# Minibinder substitutions against a Methylosinus VapC family toxin

The binder covered a largely helical surface, with adjoining loops, where exposed nonpolar side chains lay among charged and polar ones. That surface belonged to a type II toxin-antitoxin system VapC family toxin from an unclassified Methylosinus, possibly one domain of it.

Target sequence: MLSPLLYLDANVFVAAFETSADDAGPAQELLLALSSRNGVAVTSELTLAELIAPIQRPHSLSVGERRRLYSNVLERSLAVDLRPVTRQVLVKTAELRSIIGCKLPDAIHIITATETSCAYFVSNDIRIKRLPAGLRQARTDRAGVDELLRAISQ

Starting binder, 92 residues: SEEKEEKELKNRIHKLLLVADFYLAKYLQKASKSSDDKEKKHYYKKAVANDKKFVKEINRLLDRIDDHDDDLDNIEKQIESLEEDIEKYKDL

Modelled complex:
Amino acid sequence: MLSPLLYLDANVFVAAFETSADDAGPAQELLLALSSRNGVAVTSELTLAELIAPIQRPHSLSVGERRRLYSNVLERSLAVDLRPVTRQVLVKTAELRSIIGCKLPDAIHIITATETSCAYFVSNDIRIKRLPAGLRQARTDRAGVDELLRAISQ
Amino acid sequence: SEEKEEKELKNRIHKLLLVADFYLAKYLQKASKSSDDKEKKHYYKKAVANDKKFVKEINRLLDRIDDHDDDLDNIEKQIESLEEDIEKYKDL
């Protein structure tokens, strides 16, 4: 009946906005599809902080440019459920880290996805080895986006 | 229904905003990769100023929809005009 919920990790937005046009295509297609489907996309307020953070790479966007871009994307353009990082999330994050040993930001994302009952954890991070039961990783390459678009189709 | 039509118009507006964000990011990346093109940098500043105007017009339309403006046909025509305008930037 209801579309599965998709949790969007920060690197999904990097793939859509900060990679070459040839590599960005599938990620952009996913975000365009999500912009027309209310209540399907979820992410964390942590994601905004991660996207704005200074990056020490040649030719990368400035902090001010990232803030303008990603505030627009997350707060206006994409109809995403932008979840706060609450004390409850932080406590569950610490518990998850004791079990699977992941980095703090990753655990916050995973806990936020489970707390909102997401079916998919959309992330290009190849280092994710374990996800809680019921949460399936998908990437934003051609195959991953095709799977996700099929999953949110009715 | 009016509620369904308003939702569809809002969805089109959010798509327009996202497309504008893609173009802004594209031109910011081009500028960041240019080492000393002062003319490109000037044009880049104009593109950012135009993006701000585009978002302002869209926010006005969102306010009208949220206030349940009766003239949804007028709102739709303005959305269509913006959709045509944004398409001109796809090939820049």

The binder's first helix made most of the initial contacts, spanning the target's F17, L31, L32, R76 and S77. All structures and outcomes here were computed by prediction, and none was measured in an experiment.

## H to Q at position 14

Changing H to Q at position 14 was predicted to improve binding over the starting design. The binder's Q14 kept histidine's hydrogen bond to the backbone of target R76 and added packing against target S77, perhaps because a flexible amide fitted more easily than a ring. This became the best design so far.

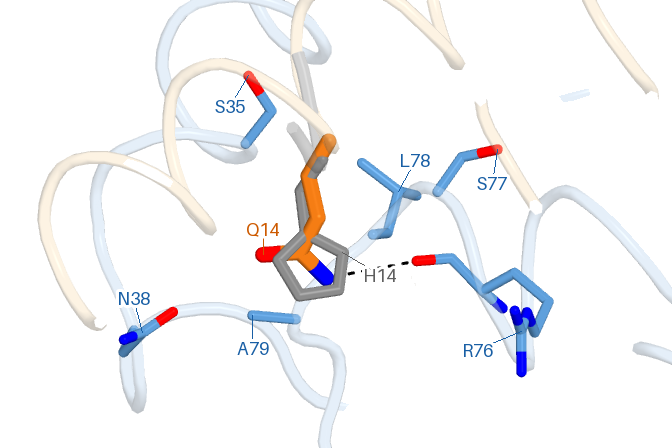
H to Q at position 14 near target R76 and S77, with the old side chain gray, the new one orange and target residues blue. These views use one predicted model apiece and draw its polar contacts as dashes; only those that persist from model to model count as bonds in the text.

## K to I at position 7, L to V at 18 and S to W at 32

These three substitutions made predicted binding much weaker than in the best design so far. The binder's L18 had nestled against target L31, L32, S77 and L78, whereas valine met only N72 in a shifted pose. Tryptophan lost serine's hydrogen bonds to target H59, and position 7 hardly touched the target in either form. Losing the leucine's nonpolar packing plausibly hurt, but its share could not be separated.

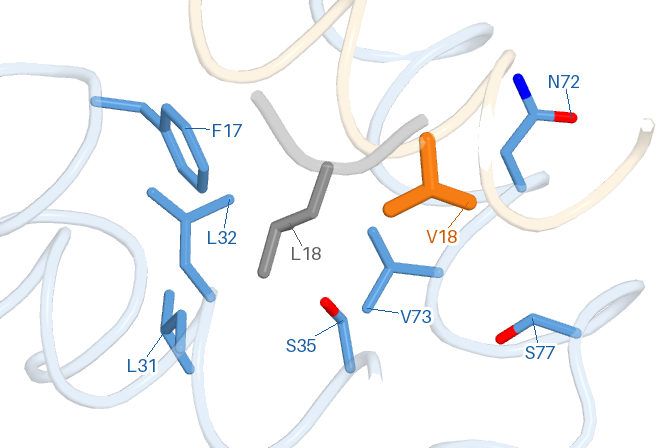
L to V at position 18, with target L31, L32, N72 and S77.

## N to K at position 74

With N to K at position 74, predicted binding was essentially unchanged. Neither side chain, on the binder's third helix, made lasting contact with the target, and the substitution was not kept.

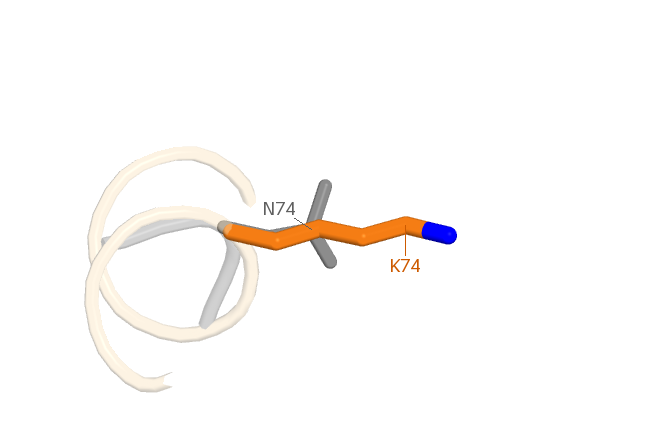
N to K at position 74, with no target residue near enough to draw.

## K to F at position 15

K to F at position 15 was computed to be strongly unfavorable. The binder's lysine had only grazed target L32 and S35, yet the phenylalanine design could not be docked reliably. Such light contacts did not explain so large an effect.

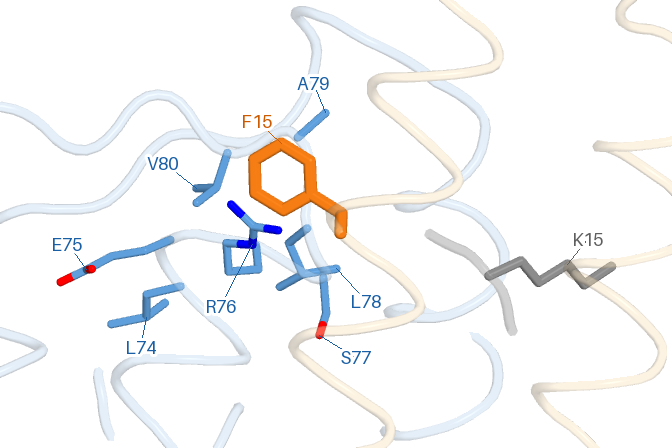
K to F at position 15, overlaid on the earlier pose near target R76, S77 and L78.

## Q to N at position 14 and V to Y at 55

The modelled interaction got much weaker with Q to N at position 14 and V to Y at 55. Asparagine bonded to the backbone of target S35, giving up glutamine's contacts with R76 and S77. Tyrosine, on the binder's second helix, leaned on target N72, which valine had only brushed. The shorter amide may have lacked the reach of histidine and glutamine, though the bulky tyrosine could also have interfered.

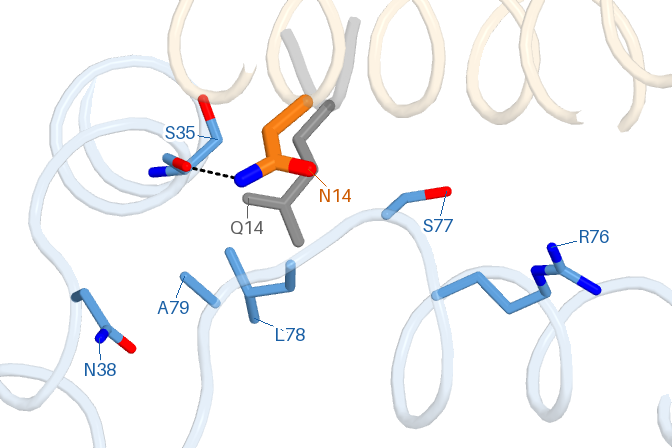
Q to N at position 14, with target S35, R76 and S77.

## Q to N at position 78

Q to N at position 78 left the modelled interaction about as strong as before. This third-helix position stayed clear of the target with either amide, and glutamine was retained.

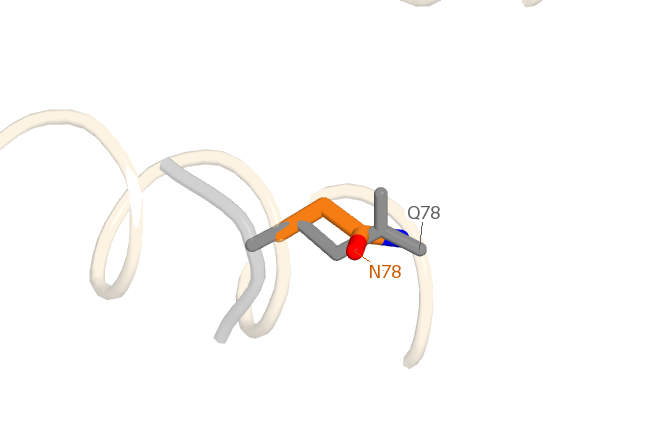
Q to N at position 78, with no target residue within drawing range.

## L to I at position 17 and N to D at 59

The design with L to I at position 17 and N to D at 59 was predicted to bind far worse. Leucine had rested on target R76 and S77, but isoleucine kept only S77. The binder's N59 had hydrogen-bonded to target N72 and R76, while aspartate scarcely reached R76 despite its complementary charge. The binder's D63 also lost its salt bridge to that arginine, suggesting that the pair loosened a whole network around it.

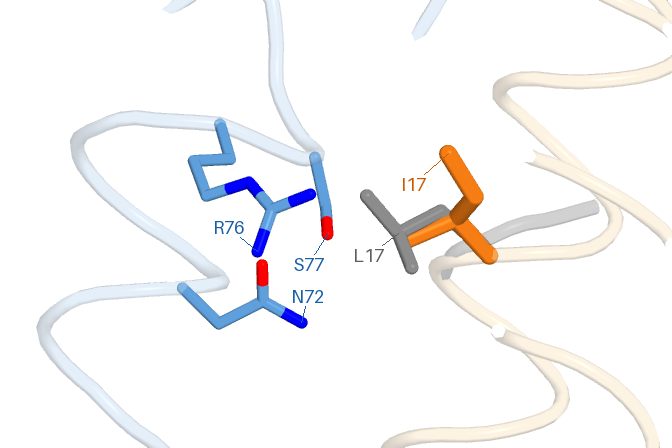
L to I at position 17, with target N72, R76 and S77.

## D to E at position 21

Predicted binding was weaker after D to E at position 21. The binder's aspartate had packed against target F17 and V73 and hydrogen-bonded to N72 and S77. Glutamate kept N72 and V73, reached L69 and gained a salt bridge to R68, but lost F17 and S77. The shorter acid apparently fitted better, even without that ion pair.

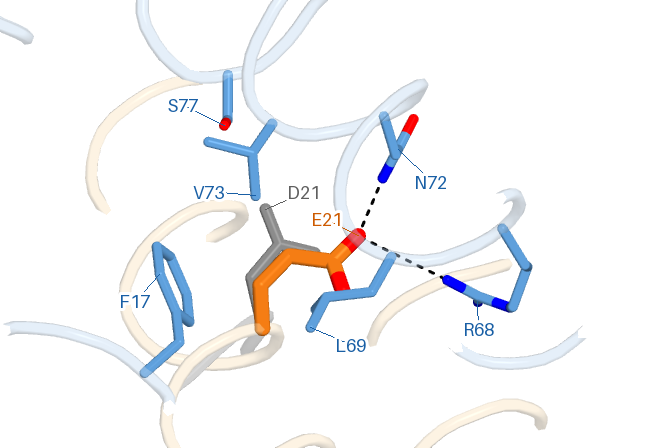
D to E at position 21, with target F17, R68, N72 and S77.

## A to K at position 25 and D to G at 63

Together, A to K at position 25 and D to G at 63 were predicted to destabilize the complex severely. No dependable pose emerged. The binder's A25 had sat against target F17 and L69, a poor setting for a long, charged lysine. Glycine removed the salt bridge to target R76 and tends to weaken helices, so either substitution could have been responsible.

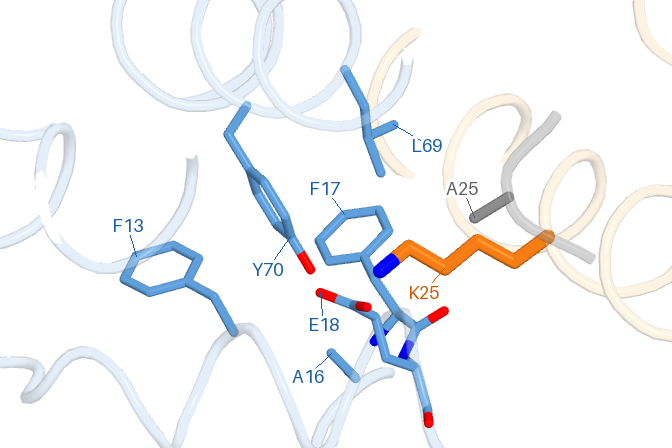
A to K at position 25, overlaid on the earlier pose beside target F17 and L69.

## K to R at position 7 and L to E at 17

K to R at position 7 with L to E at 17 weakened the modelled interaction. Arginine found no stable partner, where lysine had just skimmed target N38. Glutamate largely gave up leucine's packing on target R76 and S77, and the binder's N59 lost its bonds to N72 and R76. Together with the isoleucine design, this hinted that leucine's shape mattered at 17, although neither substitution was tested alone.

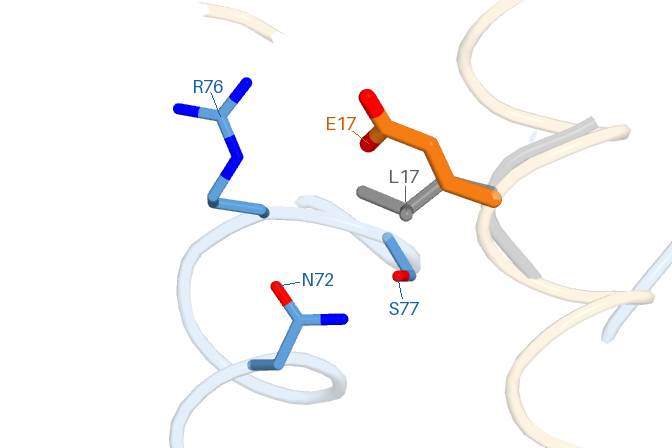
L to E at position 17, beside target N72, R76 and S77.

## Q to L at position 29 and N to K at 74

Q to L at position 29 with N to K at 74 was predicted to stabilize the complex. Leucine traded glutamine's hydrogen bond to the backbone of target E18 for broader packing across E18, T19 and L61. The binder's K74 again stayed off the target and had been neutral alone, so nonpolar contact at 29 was the likely source of the gain. Both substitutions entered the best design so far.

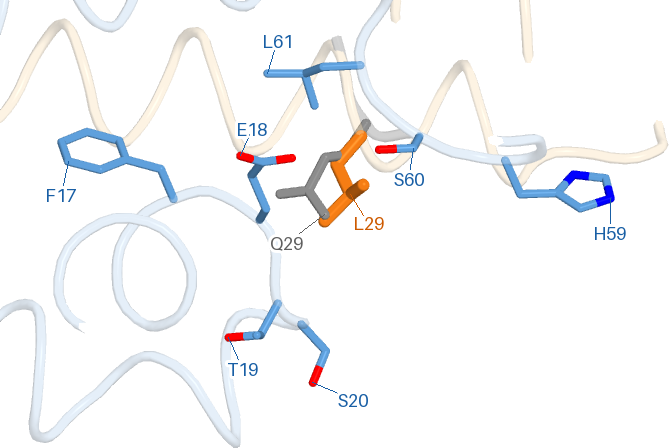
Q to L at position 29, with target E18, T19 and L61.

## F to Y at position 22 and L to V at 28

Predicted binding fell sharply with F to Y at position 22 and L to V at 28. The binder's F22 had packed against target F17, Q28, L31 and L32. Tyrosine gained A16 and a hydrogen bond to the Q28 backbone but lost both leucines, while valine kept position 28's contacts with target L61 and E65. The hydroxyl may have drawn the ring off its nonpolar seat, although valine could have contributed to the loss.

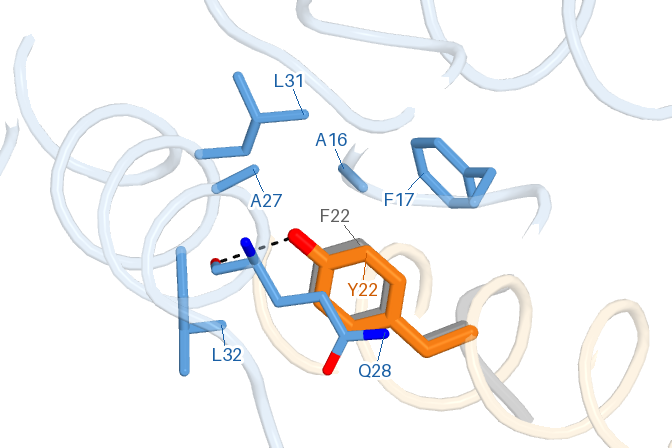
F to Y at position 22, with target F17, Q28, L31 and L32.

## L to I at position 28 and V to I at 55

The pairing of L to I at position 28 and V to I at 55 was computed to be unfavorable. The binder's I28 still touched target L61 and E65, and position 55 remained marginal, but the binder's L29 lost target L61. Like valine, isoleucine branches next to the backbone and may have suited position 28 less well, though the contacts changed too little to settle this.

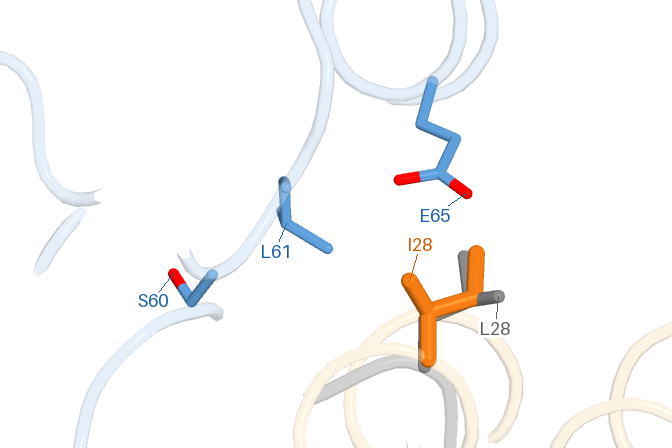
L to I at position 28, with target S60, L61 and E65.

## D to N at position 21

With D to N at position 21, the binder was predicted to bind far worse. Aspartate had contacted target F17, L69 and V73 and hydrogen-bonded to N72 and S77. In a displaced pose, asparagine merely grazed target L32 and S35. Since glutamate had also fared worse, both the charge and the short length of aspartate appeared to matter.

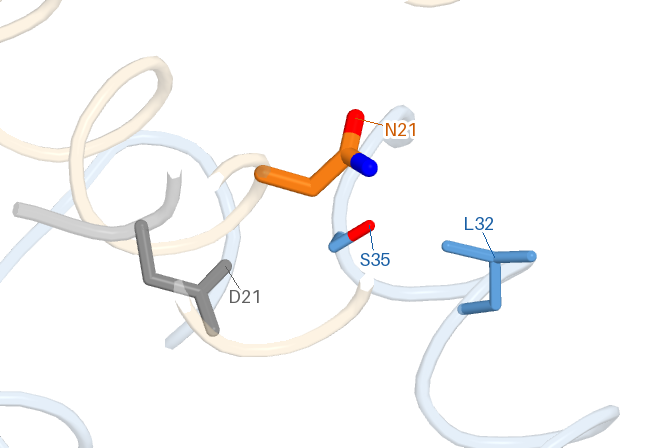
D to N at position 21 near target L32 and S35, with the old binder overlaid on the new pose.

## K to F at position 15, alongside L29 and K74

On this background, K to F at position 15 made the modelled interaction much weaker. The binder's lysine had lain against target L32, and phenylalanine once more yielded no trustworthy pose. The repeat suggested that a rigid aromatic ring was poorly tolerated here, for reasons the contacts left unclear.

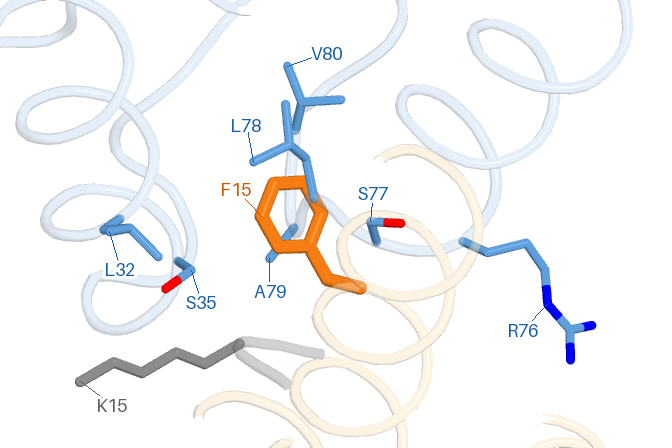
K to F at position 15, superimposed on the earlier pose near target L32, S35 and S77.

## A to V at position 25, L to I at 29 and L to K at 62

Predicted binding was stronger with these three substitutions, and all were kept. Where alanine had touched only target F17, valine also reached L61 and L69. Isoleucine kept target L61 and exchanged E18 and T19 for S60, while lysine gave up leucine's contact with target R76. The pose shifted, and the binder's Q14 now bonded to the backbone of target L78. Fuller nonpolar packing at 25 was a plausible benefit, but no substitution was isolated.

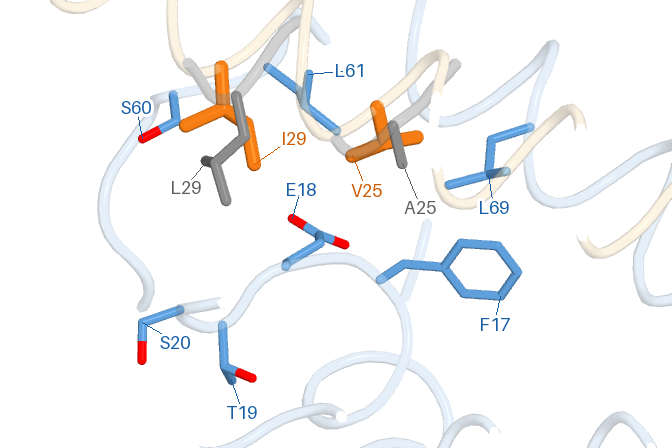
L to I at position 29 and A to V at 25, with target F17, S60, L61 and L69.

## The resulting design and the target's preferences

That design was the best overall and was predicted to bind far better than the start, with a confidently modelled interface. It carried Q14, V25, I29, K62 and K74.

Final binder: SEEKEEKELKNRIQKLLLVADFYLVKYLIKASKSSDDKEKKHYYKKAVANDKKFVKEINRLKDRIDDHDDDLDKIEKQIESLEEDIEKYKDL

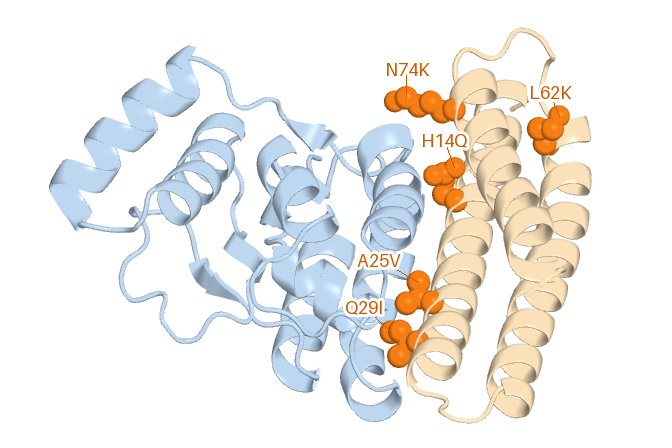
The final complex, with the target pale blue, the binder pale orange and side chains that differ from the start as orange spheres.

The predictions favored a nonpolar stripe along the binder's first helix: L18 and F22 over the target patch formed by F17, L31 and L32, a compact V25 against F17, L61 and L69, leucine or isoleucine at 29 against L61, and L28 beside E65. Among polar binder residues, they favored Q14 and S32 for bonds to the target backbone, K15 beside target L32, and aspartate at 21, which ended in a salt bridge with target R68.

In the final pose, the binder's third helix also joined the interface. Its K74, Q78 and S81 met the target around N72, R76 and L78, while its D85 and Y89 paired with target R68 and E65. The neutral results at 74 and 78 therefore applied only to the earlier pose.

The clearest substitutions to avoid, by these predictions, were phenylalanine at binder position 15 and asparagine or glutamate at 21. Designs that shortened Q14 or L18, replaced L17 or L28, added a hydroxyl to F22, put lysine at 25 or put tryptophan at 32 were also disfavored, though each carried other substitutions that could have shared the cost.